Editing a nanobody against yeast Ram2

The target is Ram2 from Saccharomyces cerevisiae, the alpha subunit shared by protein farnesyltransferase and geranylgeranyltransferase type 1. The site considered here is a largely helical part of its surface, and the binder is a nanobody of 124 residues. Every structure described, like every gain, loss or lack of change, is estimated by computation rather than measured.

Target sequence: MEEYDYSDVKPLPIETDLQDELCRIMYTEDYKRLMGLARALISLNELSPRALQLTAEIIDVAPAFYTIWNYRFNIVRHMMSESEDTVLYLNKELDWLDEVTLNNPKNYQIWSYRQSLLKLHPSPSFKRELPILKLMIDDDSKNYHVWSYRKWCCLFFSDFQHELAYASDLIETDIYNNSAWTHRMFYWVNAKDVISKVELADELQFIMDKIQLVPQNISPWTYLRGFQELFHDRLQWDSKVVDFATTFIGDVLSLPIGSPEDLPEIESSYALEFLAYHWGADPCTRDNAVKAYSLLAIKYDPIRKNLWHHKINNLN

Starting nanobody: QVQLVESGGGMVQPGGSLRLSCAASGFIFSIYAMSWVRRAPGKGPEWVSTISGSGGSTSYADSVKGRFTISRDNAKNTLYLQMNSLKPEDTALYYCARDLGTYYDSSGSEFDYWGQGTQVTVSS

The two are predicted to dock like this:
Amino acid sequence: MEEYDYSDVKPLPIETDLQDELCRIMYTEDYKRLMGLARALISLNELSPRALQLTAEIIDVAPAFYTIWNYRFNIVRHMMSESEDTVLYLNKELDWLDEVTLNNPKNYQIWSYRQSLLKLHPSPSFKRELPILKLMIDDDSKNYHVWSYRKWCCLFFSDFQHELAYASDLIETDIYNNSAWTHRMFYWVNAKDVISKVELADELQFIMDKIQLVPQNISPWTYLRGFQELFHDRLQWDSKVVDFATTFIGDVLSLPIGSPEDLPEIESSYALEFLAYHWGADPCTRDNAVKAYSLLAIKYDPIRKNLWHHKINNLN
Amino acid sequence: QVQLVESGGGMVQPGGSLRLSCAASGFIFSIYAMSWVRRAPGKGPEWVSTISGSGGSTSYADSVKGRFTISRDNAKNTLYLQMNSLKPEDTALYYCARDLGTYYDSSGSEFDYWGQGTQVTVSS
């Protein structure tokens, strides 16, 4: 680690009022020195190797401080423009950023900074991003910022080659992982201009197989609804999905609506919700939708009963 | 920044053994696949072996299968190549390389950082 001389720099003190006194006792003398130097160098607009190192030290102790990330980006942009090997310079910055990411897995500013580096990069590589993305998703498979960055990479590089298989692997590991289901939909929406009938049929079968394994899992039902909405014009199988969903609710729709204690158990309240949504789209089946929403409100999802009453009111 | 430093080379008789080491620094060692590549006198680079970041998956060139074993110690940031039953044709400069060619991409190995190499000489 390089040590730099700042003896020519007069640290600028932080200005606070007395109301912040308790917060100030948390500051070390090292922290105060670092921030004072940073304020001075920012005011001078110094874009130098010592300023770069200073930003790294500050990010190590205060990684959420947006101003320091912006200052670091300005330094990197300046110094790379003077570098004989711009690609090597930016790859070094990305390697440094990997270390910061490992130490700060919940910090979203890292991913915004990473996007900025890739946009600046003369020869960016999606393959080079995959190791850190895998590490961070393995650590927390539902980290929204990491998934958002991966989606951005797919679009930025126009590369979806591995994304269906990746989403499938994560669903196999944890069928409840909504982030993996959402990424699978992202693939079908963005990766192809034309999707064959065989692909659509295979995808429907994949969805139904996963629902059959765990019928009370909301993620594949929400996915099925979204998938049907996107491709319904090419899928002449409304009766197929209705017949499939009906298998999870038994005969409950043929029963009179009474007290909750008189109604049977069902395998999936989400199947009932899916059927209600499907039937609500057509005036000819509106009465079926009203009954399904009523059953959800009374027994099968009473926590959300106000939502179901609202849905019924909107059908009128 | 990224440094890869090979060691353990030397002169050995045919049938002998050597163990190469590669000390890695400046990056998260455990998330990258690593490879050994060799360059024999008057020849271009020849891939020898690759190990996944976790160490769970290995592969070898046909010319070294059964004789060479790649391994890694992620706690020490070190890559190893155990070379047994050495032949004169194994004489080469052996390089440690950070390998971007993961199991995600079947387009072959792509190396972004190399060491300076360690010389292995097999002669009687």

Residues are numbered sequentially along each chain, without an antibody numbering scheme. All edits are in the binder. Each design is made from the best one so far, called the reference, and compared with it.

The first design changes glycine 101 to threonine and serine 107 to threonine, both in CDR3. The starting nanobody cannot be placed reliably on the target, so what the old residues touch is unknown. Predicted affinity rises slightly. Neither threonine makes a lasting contact, so the interface offers no explanation for the gain. This design becomes the reference.

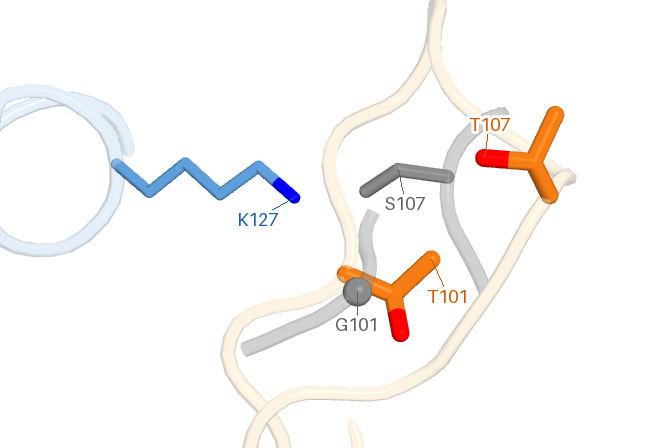
Glycine 101 to threonine and serine 107 to threonine, with old side chains in gray, new ones in orange and the target's Lys127 in blue. Each close-up shows one of several predicted models, with close polar atoms joined by dashes; the text counts only contacts that most of the models share.

The second design changes glycine 53 to tryptophan in CDR2 and threonine 107 to serine. Neither old residue has a steady hold on the target. Predicted affinity is about the same. Trp53 lies against the target's Lys134 and Ser107 grazes its Lys127, a reminder that added contact need not bring a net gain. The reference stays.

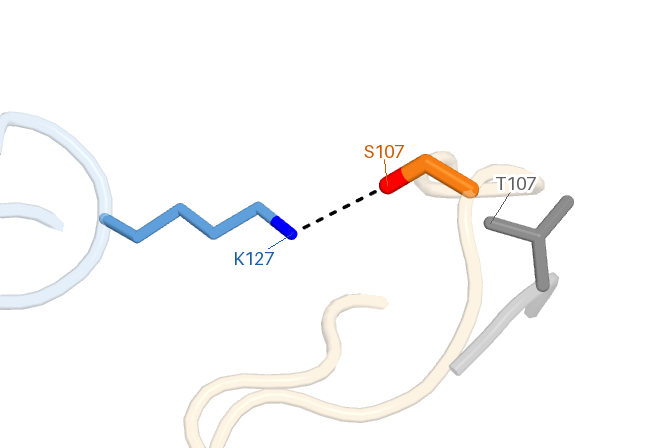
Threonine 107 to serine, shown with the target's Lys127.

The third design pairs threonine 107 to serine with phenylalanine 111 to tyrosine, at CDR3 positions that make no consistent contact. It comes out slightly ahead in the prediction. The new residues do not engage the target either, which leaves the cause unclear. Both edits are carried forward, restoring the original serine at 107.

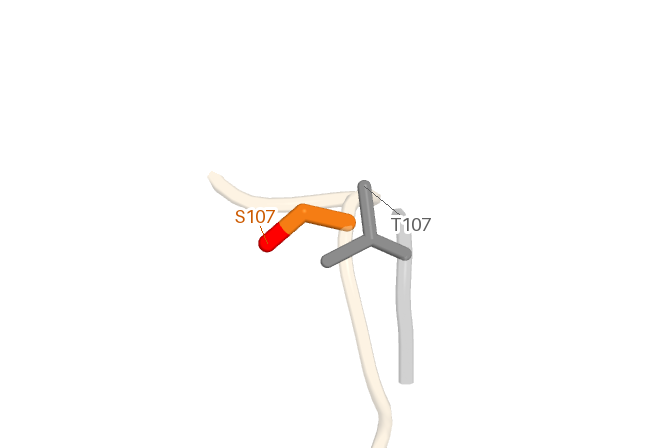
Threonine 107 to serine, with no target residue near enough to draw.

The fourth design changes isoleucine 28 to leucine and tyrosine 111 to phenylalanine. Ile28, in CDR1, rests against the target's Asp98, Glu99 and Leu102, while Tyr111 has no regular partner there. Predicted binding is slightly weaker. Leu28 meets the same residues as its isomer and Phe111 adds no contact, so the small loss has no evident source. Neither edit is kept.

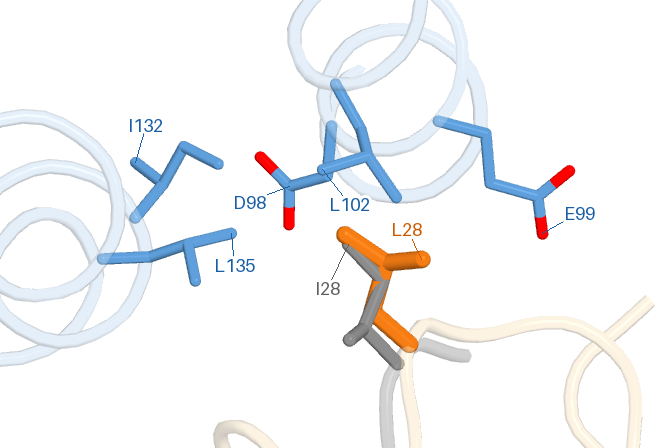
Isoleucine 28 to leucine among the target's Asp98, Glu99, Leu102, Ile132 and Leu135.

The fifth design combines serine 54 to tyrosine, in CDR2, with tyrosine 111 to phenylalanine. Neither old residue touches the target consistently. Predicted affinity falls, and the nanobody can no longer be positioned with confidence. A bulky ring at 54 may be hard to accommodate, but there are no dependable contacts to check that idea against, and the edits come together. The reference is unchanged.

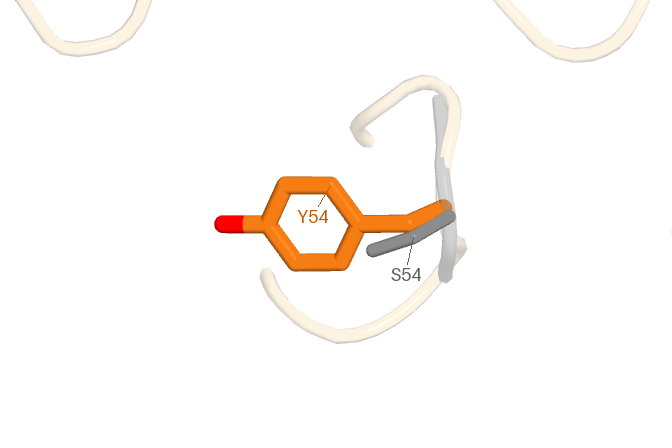
Serine 54 to tyrosine, with no target residue within drawing range.

The sixth design changes serine 30 to lysine and tyrosine 32 to tryptophan in CDR1, and glycine 56 to serine in CDR2. Of the old residues only Tyr32 engages the target, hydrogen bonding to Asp98 and leaning on Pro131. Predicted binding is stronger. Trp32 gives up the hydrogen bond but lies against the target's Arg128 as well as Pro131, while Lys30 and Ser56 form no stable contacts. Elsewhere, the binder's Val2 and Phe27 now meet the target's Asp95, and the binder's Tyr113 meets Leu88. The broad indole ring plausibly suits a surface made of a proline ring and a long arginine side chain, though its share of the gain is not isolated. All three edits enter the reference.

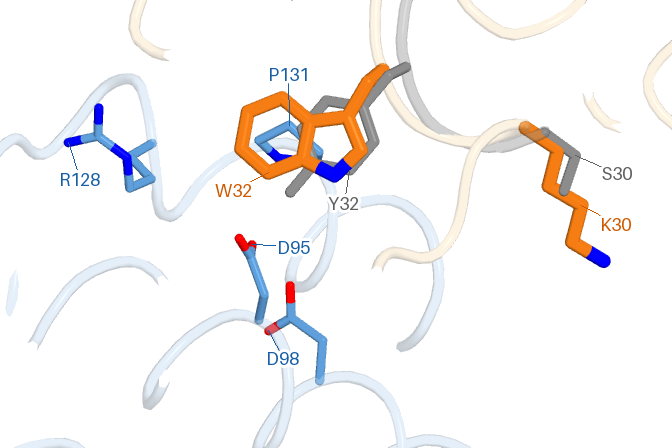
Tyrosine 32 to tryptophan and serine 30 to lysine, with the target's Asp95, Asp98, Arg128 and Pro131.

The seventh design changes isoleucine 28 to leucine and serine 54 to glutamate. Ile28 still sits on the target's Asp98, Glu99 and Leu102, and Ser54 has no steady contact. The predicted effect is positive. Leu28 keeps the same neighbors, and Glu54 finds no lasting partner. The binder's Ile31 gains contact with the target's Asp98, while Val2 loses its contact with Asp95. Leucine at 28 has now appeared in both a slight loss and a gain, so the difference may come from the glutamate or from the changed surroundings. Both edits are retained.

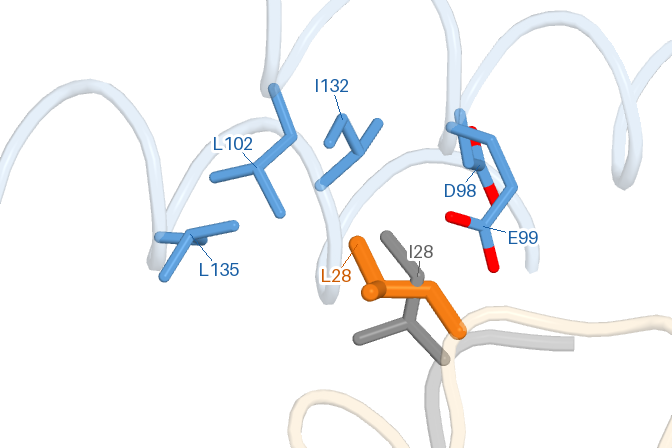
Isoleucine 28 to leucine, drawn with the target's Asp98, Glu99, Leu102, Ile132 and Leu135.

The eighth design makes a single edit in CDR1, isoleucine 31 to valine. Ile31 nestles among the target's Asp98, Pro131, Ile132 and Leu135. Predicted affinity is far lower. Val31 still reaches Pro131 and Leu135 but misses Asp98 and Ile132, and the binder's Phe27 comes away from the target's Asp95. Valine is just one carbon smaller, which suggests that this mostly hydrophobic patch needs to be filled closely. Ile31 stays.

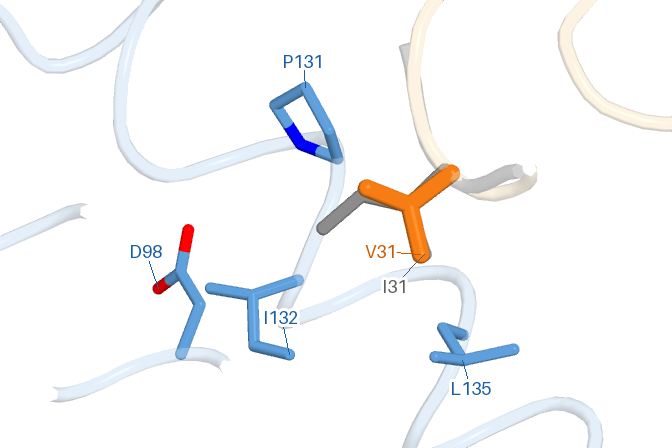
Isoleucine 31 to valine beside the target's Asp98, Pro131, Ile132 and Leu135.

The ninth design changes only tyrosine 111 to phenylalanine, at a position without regular target contact. The predicted effect is about neutral. Phe111 is likewise unengaged, while the binder's Tyr113 gains a hydrogen bond to the target's Arg128 and Ile31 loses touch with Asp98. The hydroxyl at 111 seems to matter little here. That casts suspicion on Tyr54 in the fifth design, although the background differs. The reference keeps Tyr111.

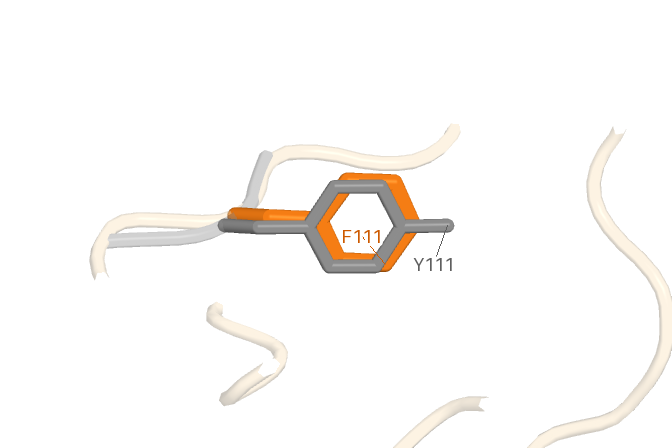
Tyrosine 111 to phenylalanine, with no target residue close enough to show.

The tenth design changes serine 52 to arginine in CDR2, along with threonine 101 to serine and threonine 102 to phenylalanine in CDR3. None of the old residues makes a persistent contact. It comes out ahead in the prediction. Phe102 settles against the target's Leu130, Pro131 and Lys134, whereas Arg52 and Ser101 have no steady partners, and Ile31 loses its contact with Asp98. An aromatic ring can cover leucine, proline and the hydrocarbon stem of lysine better than a small polar side chain can. That is a likely source of the gain, though the edits are not separated. This design becomes the reference.

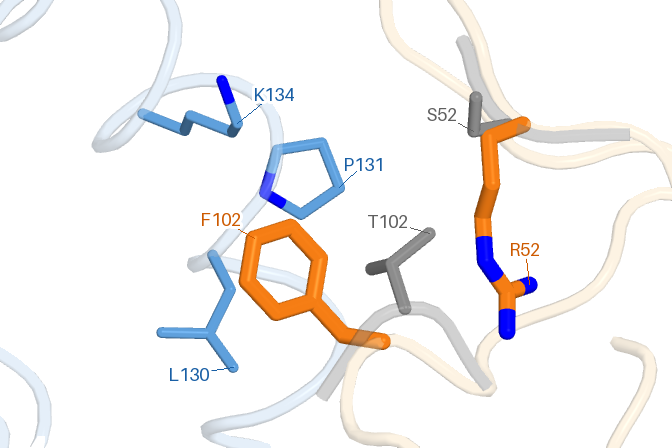
Threonine 102 to phenylalanine and serine 52 to arginine, with the target's Leu130, Pro131 and Lys134.

The eleventh design changes serine 35 to alanine, phenylalanine 102 to threonine and serine 107 to leucine. Phe102 covers the target's Leu130, Pro131 and Lys134, and the serines have no stable contacts. Predicted affinity is lower. Thr102 reaches only Leu130, and Ala35 and Leu107 do not engage the target. The binder's Tyr103 slips off the target's Leu130 and His162. New contacts from the binder's Lys30, Ile31 and Tyr104, to Leu102, Asp98 and His162 respectively, evidently do not compensate. Losing the ring at 102 may loosen this stretch of CDR3, but the other edits could contribute. All three are dropped.

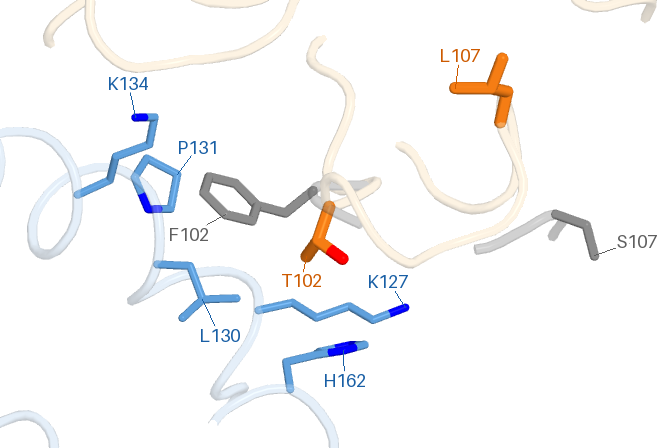
Phenylalanine 102 to threonine and serine 107 to leucine, with the target's Lys127, Leu130, Pro131, Lys134 and His162.

The twelfth design changes tyrosine 103 to proline. Tyr103 lies against the target's Leu130 and His162 and hydrogen bonds to its Arg150. Predicted binding is weaker. Pro103 keeps none of these contacts, and the neighboring Phe102 lets go of Leu130, Pro131 and Lys134. The binder's Lys30 and Ile31 pick up the target's Leu102 and Asp98, while its Arg52 comes close to Lys134, another positive charge. Proline removes the aromatic ring and hydroxyl and restricts the backbone, so it probably distorts the loop as well. Tyr103 remains.

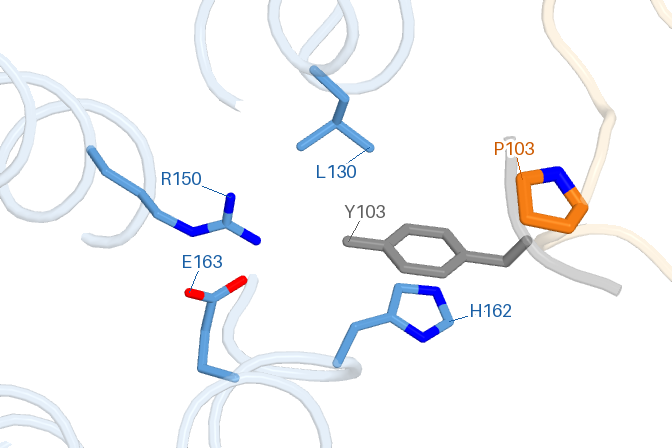
Tyrosine 103 to proline, with the target's Leu130, Arg150, His162 and Glu163.

The thirteenth design changes serine 35 to alanine, serine 107 to leucine and serine 109 to threonine. None of these serines holds a contact with the target. Predicted affinity is essentially unchanged. Thr109 brushes the target's Lys127, and the other new residues stay unengaged. The binder's Ile31 and Leu100 gain contact with the target's Asp98 and Arg128, perhaps offset by Arg52 approaching the like-charged Lys134. Since Ala35 and Leu107 are tolerated here, removal of Phe102 becomes the likelier cause of the eleventh design's loss. The reference stands.

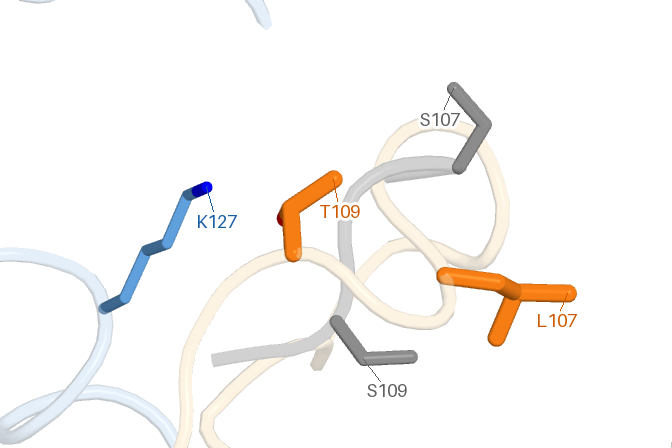
Serine 109 to threonine and serine 107 to leucine, shown with the target's Lys127.

The fourteenth design changes glycine 53 to serine and serine 106 to alanine. Gly53 has no consistent contact, and Ser106 only skims the target's Lys127. It comes out about level in the prediction. Neither new residue engages the target. The binder's Leu28 loses contact with the target's Asp98, and its Glu110 loses a salt bridge to Lys127, which suggests that neither interaction is decisive. These edits are not adopted.

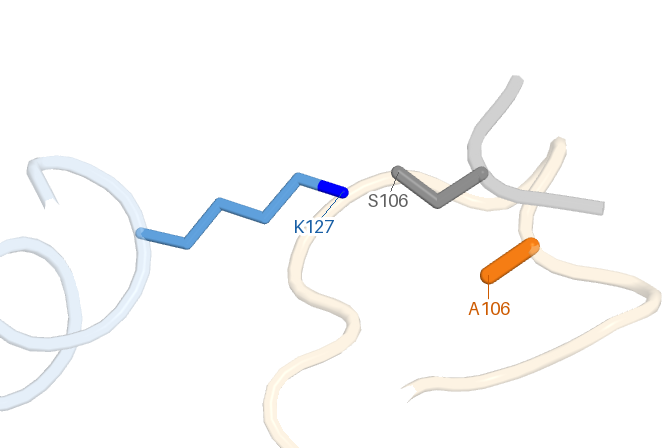
Serine 106 to alanine, drawn with the target's Lys127.

The best design overall is the tenth. Its predicted affinity is far higher than that of the starting nanobody, and its interface is modelled with moderate confidence. It differs from the start in carrying Leu28, Lys30, Trp32, Arg52, Glu54, Ser56, Ser101, Phe102 and Tyr111.

Final nanobody: QVQLVESGGGMVQPGGSLRLSCAASGFLFKIWAMSWVRRAPGKGPEWVSTIRGEGSSTSYADSVKGRFTISRDNAKNTLYLQMNSLKPEDTALYYCARDLSFYYDSSGSEYDYWGQGTQVTVSS

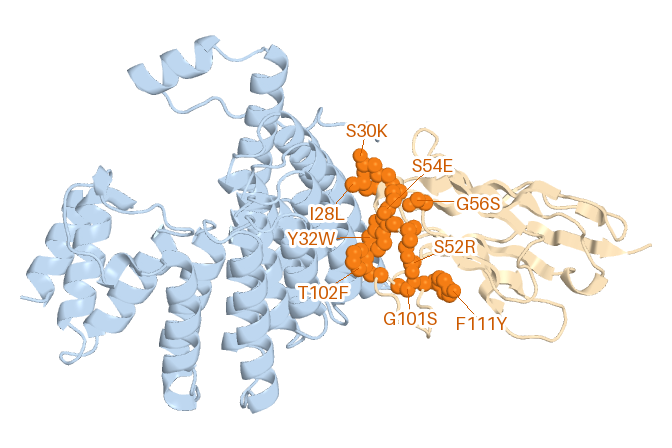
The whole final complex, with the target in pale blue, the binder in pale orange and side chains that differ from the start as orange spheres.

The predictions favor a binder that covers the target's hydrophobic stretch of Leu130, Pro131, Ile132 and Leu135 using both CDR1 and CDR3. In CDR1, that means isoleucine at 31, the clearest preference seen in a single edit, and probably a broad aromatic ring at 32 over the target's Arg128 and Pro131. Either leucine or isoleucine at 28 reaches the target's Asp98, Glu99 and Leu102. In CDR3, they favor phenylalanine at 102 against Leu130, Pro131 and Lys134, and tyrosine at 103, which combines ring packing with a hydrogen bond to the target's Arg150.

Other residues complete the modelled interface, though no edit tests them. The binder's Arg98, Glu110 and Asp112 form salt bridges with the target's Asp95, Lys127 and Arg128 respectively, with Arg98 also near the like charge of Arg128. The binder's Phe27 and Tyr113 gather at Asp95, Tyr113 also rests on Leu88, and Gln1 hydrogen bonds to the target's Lys92.

Designs with edits at binder positions 53, 106 and 109, or at 111 alone, change little. The predictions argue against shortening the side chain at 31 or placing proline at 103 and, less directly, against removing the ring at 102 or putting tyrosine at 54.